Designing a minibinder for a Hint domain protein

The target is a Hedgehog/Intein (Hint) domain-containing protein from Roseobacteraceae.

Target sequence: MNYRAAEISGAFDGGLEAASHGLMAGTRVATMMGWRGVESLAKGDMVLTFDNGMKEITDIRRVTICLDAEQTEPALWPVIVPADALGNKEQLTLLPDQGVMLECEAASDLYGDPFAVVVVRALENVNGIHRAPPKTRIELISISFKDDQVIYAEGGALILCPSTTTTLDRLIDGTFSEYEVLGAGEAEQLVACFELESQNGTDIGYPVMAAAG

Starting binder sequence: MKYNFFRLFRFFYFSIRYLLSKKGMSYREVRELIDKYIPENYPDIPDEIYKSIMLLADFVIEDYR

Modelled complex:
């Protein structure tokens, strides 16, 4: 039984009001029921979040984009994240403004927290991350929660899922985002450190449990 | 004593990686250690949080091995 879903296309193709985040169909996400393709998820499904355990999906948006590489400006081309570039075991294809959370010792020194969020385009040329012309047909799925969350994609890649709650509604409810995306200058500085740490295998100095005697 | 749950998942995230890589423990040994640690240190932990920590150990961090 199919319910007819309204496909958002035509007037909104070309980037205005386009999704700034989302995962390609086929991307596996860590959930209560194991690793599942993001396209198989529904509202109410429980997803493992980095900081808050299992959280219920409150909204899902699905968009099919038909692209012609010659008509798509390179600045809008997807970012390709090769296997292992961000702890992912399989390649990821992300929109340029998709937030990703980096684990980086330099972030501890700068912000008191070893995790910081950048847009993935800031990582171009780091660990093989690069732009590529879009495929003709792209299905994007973006999942959202009551609050901003970070989820696991394809293993250890940490993907920001912004809440659909508006800024005004957050102030009324007293809800605040814990995941501020770094500005361009801060991201550039952090990414340079991240690249060096990735090459050197730098350990993060974070409290751990003591083994029982 | 009740710990701040915002930091709890990061504590277990780094602890699991530490035990697997630096101490050379097997995944089963790490899981058994967590099952002993949580009741001793977080006796009032909600079931949902406990299950989420065990899932973290079972499915996500194992991929770093």
């Amino acid at each position: 039984m199919n319910y007819r879903a309204a496909e958002i296309s035509g007037a909104f193709d070309g980037g205005l009001e386009a999704a700034s985040h989302g995962l390609m169909a086929g991307t596996r996400v860590a959930t209560m029921m194991g690793w599942r393709g993001v396209e198989s998820l529904a509202k109410g499904d429980m997803v493992l979040t980095f900081d808050n355990g299992m959280k219920e999906i409150t909204d899902i948006r699905r968009v099919t984009i038909c692209l012609d590489a010659e008509q798509t400006e390179p600045a809008l081309w997807p970012v390709i994240v090769p296997a292992d570039a961000l702890g992912n075991k399989e390649q990821l294809t992300l929109l340029p403004d998709q937030g990703v959370m980096l684990e980086c010792e330099a972030a501890s020194d700068l912000y008191g927290d070893p995790f910081a969020v950048v847009v993935v385009r800031a990582l171009e040329n780091v660990n093989g991350i690069h732009r590529a012309p879009p495929k003709t047909r792209i299905e994007l799925i973006s999942i959202s929660f009551k609050d901003d969350q970070v989820i696991y994609a394809e293993g250890g890649a940490l993907i920001l899922c912004p809440s659909t709650t508006t800024t005004l509604d957050r102030l009324i409810d007293g809800t605040f985002s814990e995941y501020e995306v770094l500005g361009a200058g801060e991201a550039e500085q952090l990414v340079a450190c991240f690249e060096l740490e990735s090459q050197n295998g730098t350990d993060i100095g974070y409290p751990v449990m003591a083994a029982a005697g | 004593m009740k710990y701040n749950f915002f930091r709890l998942f990061r504590f277990f995230y780094f602890s699991i990686r530490y035990l697997l890589s630096k101490k050379g423990m097997s995944y089963r040994e790490v899981r058994e250690l967590i099952d002993k640690y949580i009741p001793e240190n977080y006796p009032d932990i909600p079931d949902e949080i406990y299950k989420s920590i065990m899932l973290l150990a079972d499915f996500v961090i194992e991929d770093y091995r």

Every structure and outcome described here is a model's prediction, not an experimental measurement.

Q: Does I61->A make the starting binder, our first working design, stick better to the target in the model?

A: No, predicted binding is worse, so the edit is dropped. Neither residue at this site in the binder's third helix touches the target steadily. Elsewhere, binder R7 gains a salt bridge to target D113, while binder F6 loses target D51 and binder D63 loses its backbone hydrogen bond to target K89. Isoleucine may support the binder's own fold.

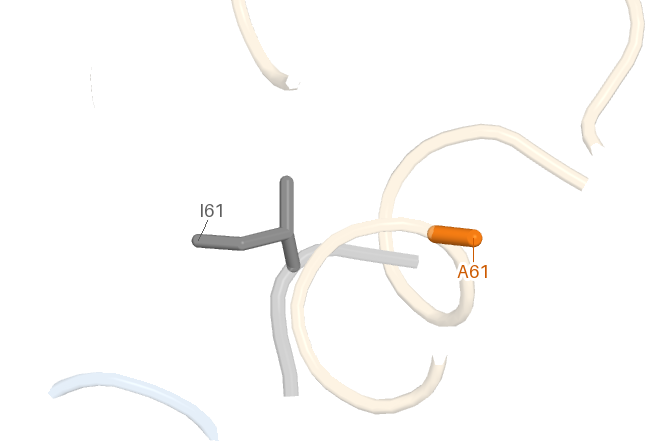
I61->A, with no target residue near enough to draw; close-ups show old side chains in gray, new ones in orange and target residues in blue. These views use one predicted model apiece and draw its polar contacts as dashes; the text follows the consensus of the predictions, so the two can differ.

Q: Is the variant with F6->H and F9->Q predicted to hold the target more tightly?

A: Seemingly not; its predicted grip loosens greatly, and it is discarded. In the binder's first helix, F6 rests against target D51, and F9 covers target D51, N52 and G53. With both replaced, the model cannot place the binder reliably. Polar side chains may cover this loop less well, though the two edits cannot be separated.

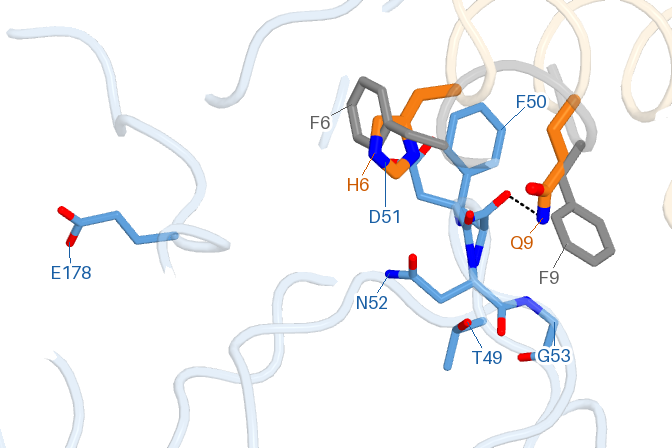
F6->H and F9->Q beside target D51, N52 and G53.

Q: If we introduce S15->Y, S52->F and V60->L, should we expect the binder to improve?

A: No, expect a steep decline, so none is kept. Binder S15 hydrogen-bonds to the backbone of target M209, and binder S52 to that of target M54, while binder V60 has no steady partner. The variant finds no dependable position. Aromatic rings may be too bulky where the serines approach the target's backbone.

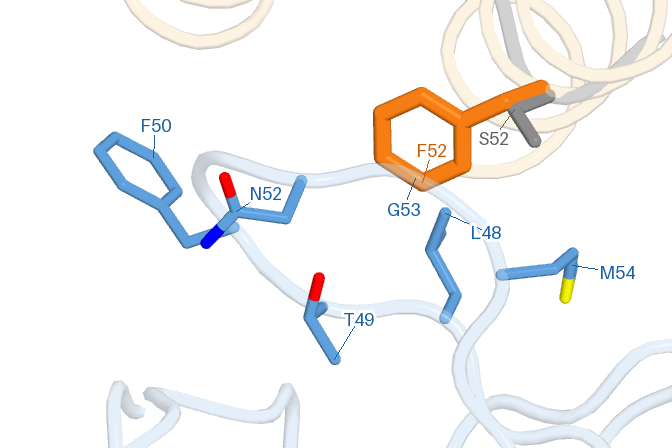
S52->F overlaid near target N52, G53 and M54.

Q: Is predicted binding diminished in the variant with Y13->A and R17->K?

A: Yes, greatly diminished, and the working design stands. In the first helix, Y13 leans on target F50 and R17 forms a salt bridge with target E103. The variant's placement is uncertain. Lysine keeps the charge whereas alanine removes a whole ring, making Y13->A the likelier, though unproven, cause.

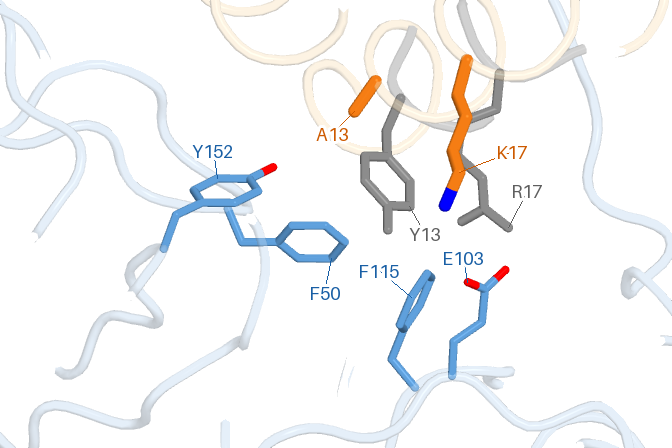
Y13->A and R17->K with target F50, E103, F115 and Y152.

Q: Is predicted binding enhanced by S52->D?

A: No, it is much diminished, and the variant is set aside. Aspartate in the third helix keeps serine's contact with target G53 and its hydrogen bond to the backbone of target M54, and it also lies against M54. Binder F12 loses target M209. These small changes do not explain so large a drop.

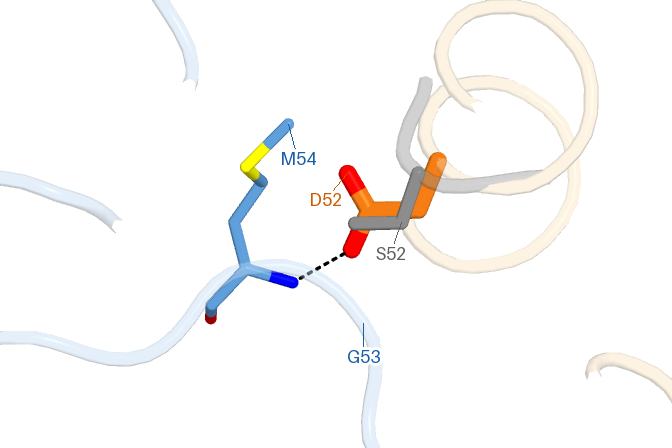
S52->D beside target G53 and M54.

Q: Compared with the working design, does the L19->V version have better predicted binding?

A: No, predicted binding declines, so leucine stays. L19, in the first helix, only grazes target M209, and valine makes no steady contact. Valine is shorter and less suited to helices, and either property could contribute.

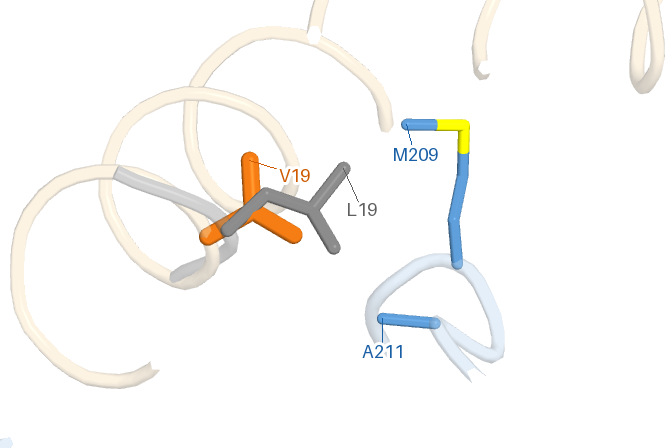
L19->V near target M209 and A211.

Q: Does R10->F make the binder stick better in the model?

A: No, predicted binding is far worse, so arginine stays. From the first helix, R10 forms salt bridges with target D51 and D113 while lying against target F50, F115 and Y206. With phenylalanine, no reliable complex emerges. A ring might suit the aromatic neighbors, but it cannot pair with the two acids, which probably explains the loss.

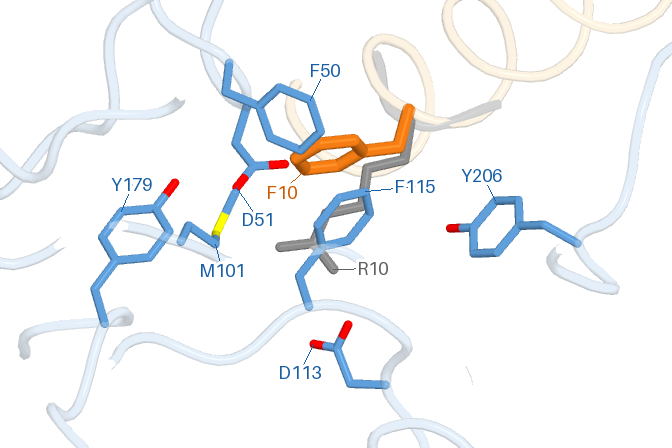
R10->F overlaid among target F50, D51, D113, F115 and Y206.

Q: Is the variant with K22->E and F59->V predicted to hold on more tightly?

A: Seemingly not; its predicted grip is far looser, and it is dropped. Binder K22 forms a salt bridge with target D203, while F59, in the third helix, brushes target W35. The variant cannot be placed with confidence. Glutamate may be repelled by D203, but this pair does not isolate either edit.

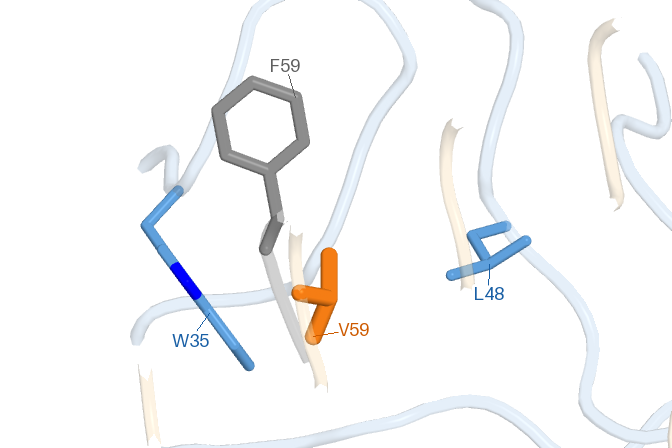
F59->V overlaid near target W35 and L48.

Q: If we introduce S15->K, E48->D and S52->D, should we expect an improvement?

A: No, expect a large decline; the working design is unchanged. Binder S15 sits against target V208 and M209, binder E48 skims target M46 and M54, and binder S52 meets target G53 and M54. The new arrangement is uncertain. Lysine might crowd its site, but S52->D alone already fared badly, so the other edits need not be responsible.

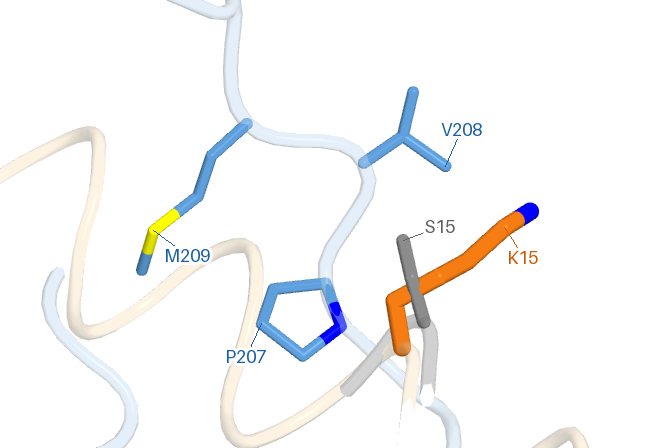
S15->K beside target P207, V208 and M209.

Q: Is predicted binding diminished in the variant with F6->P and S52->D?

A: No, it is enhanced, and this becomes the working design. Binder P6 touches target D51, as F6 did, and binder D52 makes the same contacts as when tried alone. Adding F6->P therefore turns an unfavorable variant into a favorable one, though the contacts do not show why. Proline can suit the start of a helix and may steady this one, but it is untested without D52.

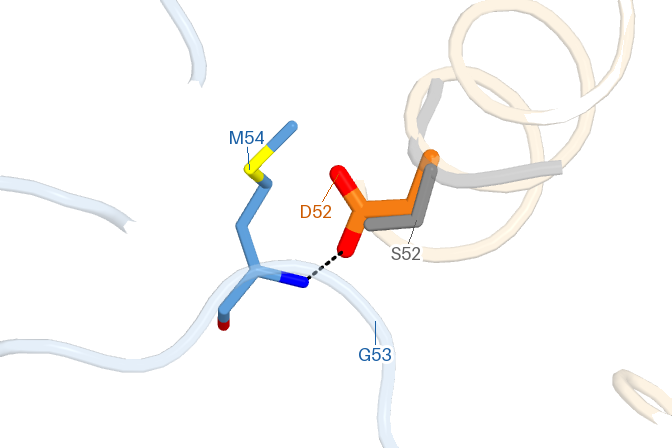
S52->D next to target G53 and M54.

Q: Is predicted binding enhanced by F14->D and L33->H?

A: No, it is sharply diminished, and neither is kept. F14, in the first helix, lies against target E103, F115, I204 and Y206, and L33, in the second, touches target M209. The model finds no convincing fit for the variant. Aspartate would bring negative charge near E103, and histidine would make the M209 contact more polar; either could be costly.

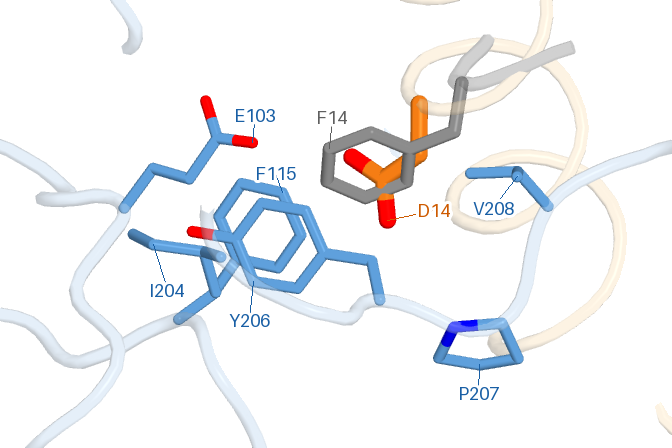
F14->D among target E103, F115, I204 and Y206.

Q: Compared with the working design, does the F14->R version have better predicted binding?

A: Yes, predicted binding improves, and R14 joins the working design. Arginine keeps contact with target F115 and Y206, trades target I204 for P114, and forms salt bridges with target E103 and E105. Binder Y13 gains target F115, while binder R10 loses target Y206. Arginine seems to suit this mixed site because its long stem lies along the rings while its charged tip reaches the acids.

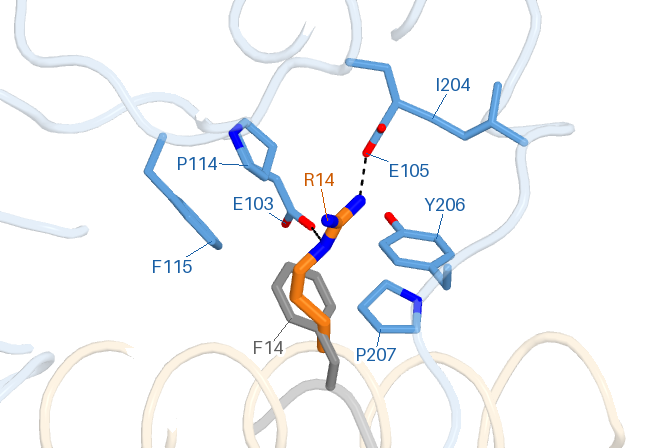
F14->R with target E103, E105, P114, F115 and Y206.

Q: Do F9->L and R10->Q make the binder stick better in the model?

A: No, predicted binding is far worse, and both are rejected. Binder F9 covers the target loop from D51 to G53, and binder R10 bridges target D51 and D113. The variant has no trustworthy placement. Glutamine, like phenylalanine earlier, lacks the positive charge at position 10, although the smaller leucine may also contribute.

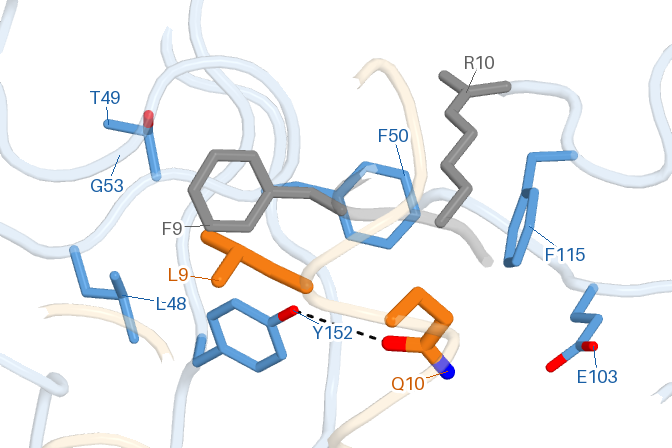
F9->L and R10->Q near target F50, G53 and F115.

Q: Is the variant with F11->K, L19->Y and D63->R predicted to hold on more tightly?

A: Seemingly not; its predicted grip loosens, and it is not kept. Binder F11 touches target P207, V208 and M209, whereas lysine retains only V208. Binder Y19 goes beyond leucine's light touch, meeting target P207 and M209 and hydrogen-bonding to the M209 backbone. Binder D63 grazes target W35, while R63 reaches target G87, G155 and G156 and bonds to the G87 backbone. Losing the F11 ring may outweigh these gains.

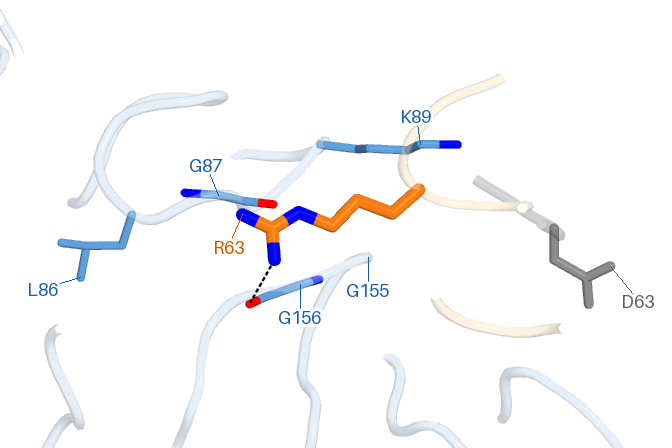
D63->R overlaid near target G87, K89, G155 and G156.

Q: If we introduce Y13->I, Y37->R and V60->I, should we expect an improvement?

A: No, expect a major decline, so none is adopted. Binder Y13 now touches target F50, F115 and Y152, Y37 in the second helix touches target M209, and binder V60 touches target Y152. The variant's position is unresolved. Both variants lacking Y13 fare badly, suggesting that its ring matters, though both carry other edits.

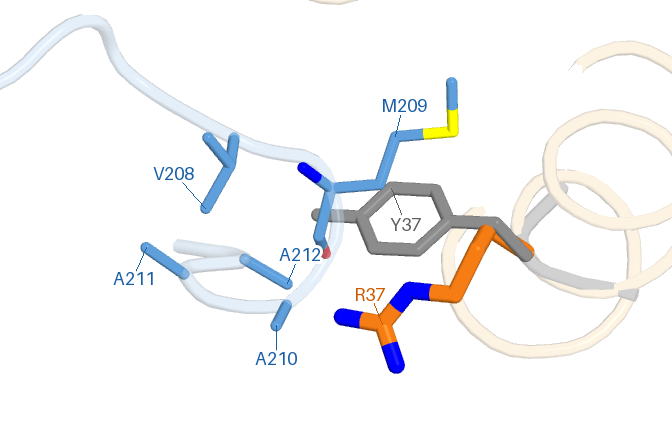
Y37->R overlaid near target V208, M209 and A210.

Q: Is predicted binding diminished in the variant with S15->D and V60->I?

A: No, it is about the same, so the working design stays. Binder S15 touches target V208 and M209; aspartate touches P207 and M209 and hydrogen-bonds to the backbones of V208 and M209. However, binder I60 loses valine's contact with target Y152, and binder F11 loses target P207. Gains and losses may cancel.

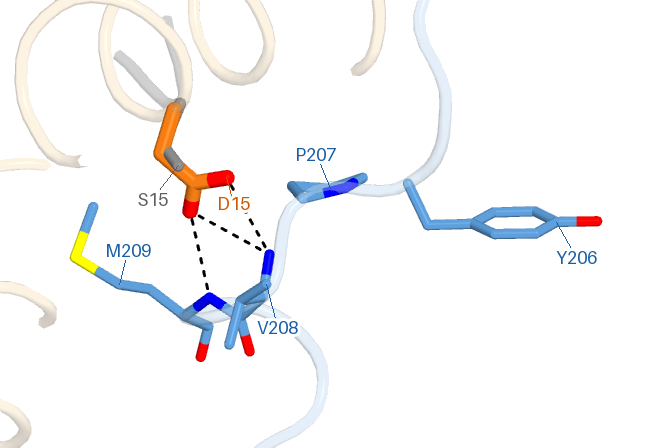
S15->D beside target P207, V208 and M209.

Q: Is predicted binding enhanced by F5->I, K51->D and F59->V?

A: Yes, enhanced, and all three enter the working design. Binder position 5 still only skims the loop around target D51, and binder position 51 has no steady partner before or after. Binder F59 touches target G34 and bonds through its backbone to target W35, whereas valine nestles among target A30, W35, L48 and Y152. The smaller side chain may fit this hydrophobic patch better, but it cannot take sole credit, and it fared badly alongside K22->E.

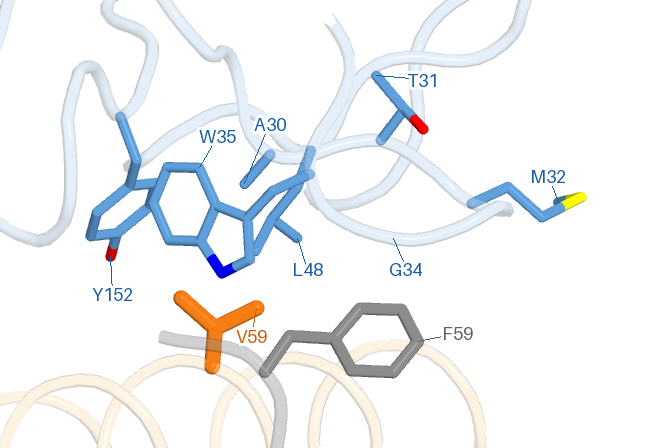
F59->V among target A30, W35, L48 and Y152.

Q: Compared with the working design, does the version with R17->K and E62->D have better predicted binding?

A: No, predicted binding declines, and both are dropped. Binder K17 preserves the salt bridge to target E103. In the third helix, D62 loses glutamate's hydrogen bond to target W35, and neighboring D63 loses target G155. Aspartate may simply be too short, although a cost from lysine cannot be excluded.

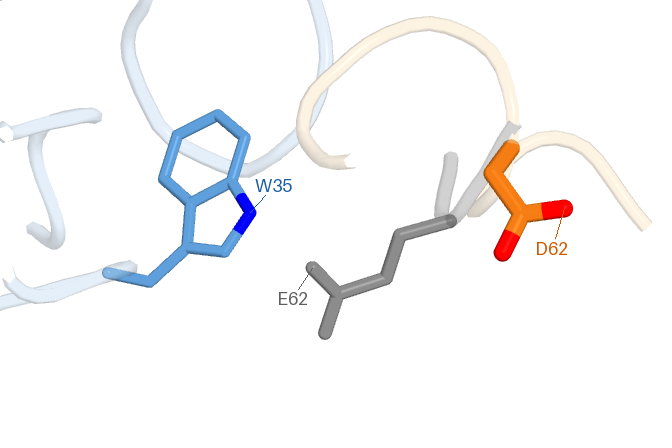
E62->D near target W35.

The best design overall carries F5->I, F6->P, F14->R, K51->D, S52->D and F59->V. Its interface is confidently modelled, and its predicted binding is far better than that of the starting binder.

Final binder sequence: MKYNIPRLFRFFYRSIRYLLSKKGMSYREVRELIDKYIPENYPDIPDEIYDDIMLLADVVIEDYR

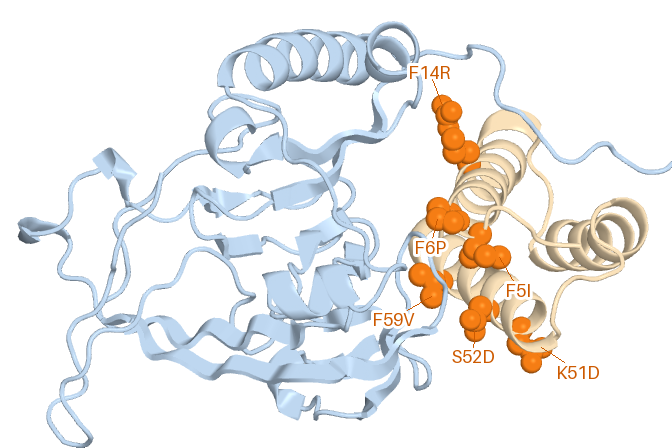
The final complex, with the target in pale blue, the binder in pale orange and side chains that differ from the start as orange spheres.

The predictions favor a first helix that offers long, positive side chains to the target's mixed acidic and aromatic surface. Binder R10 pairs with target D51 and D113, binder R14 with target E103 and E105, and binder R17 with target E103. Single edits support arginine at positions 10 and 14 most directly.

With less certainty, they favor rings at binder F9, over the target's D51 to G53 loop, at binder Y13, against target F50, F115 and Y152, and at binder F11, along target P207 to M209. Binder F12, L33, I34 and Y37 add hydrophobic cover around target M209, while position 15 appears to suit a short polar side chain.

In the third helix, the predictions favor compact V59 in the patch around target W35 and L48, and a glutamate at 62 that can reach target W35. Binder D52, beside target M54, is favored only in designs that also carry P6. The changes to avoid are removing the positive charge at 10, placing acids opposite target acids, stripping the interface rings at 9, 11 and 13, and trimming L19 or I61, which seem to matter despite having little or no contact with the target.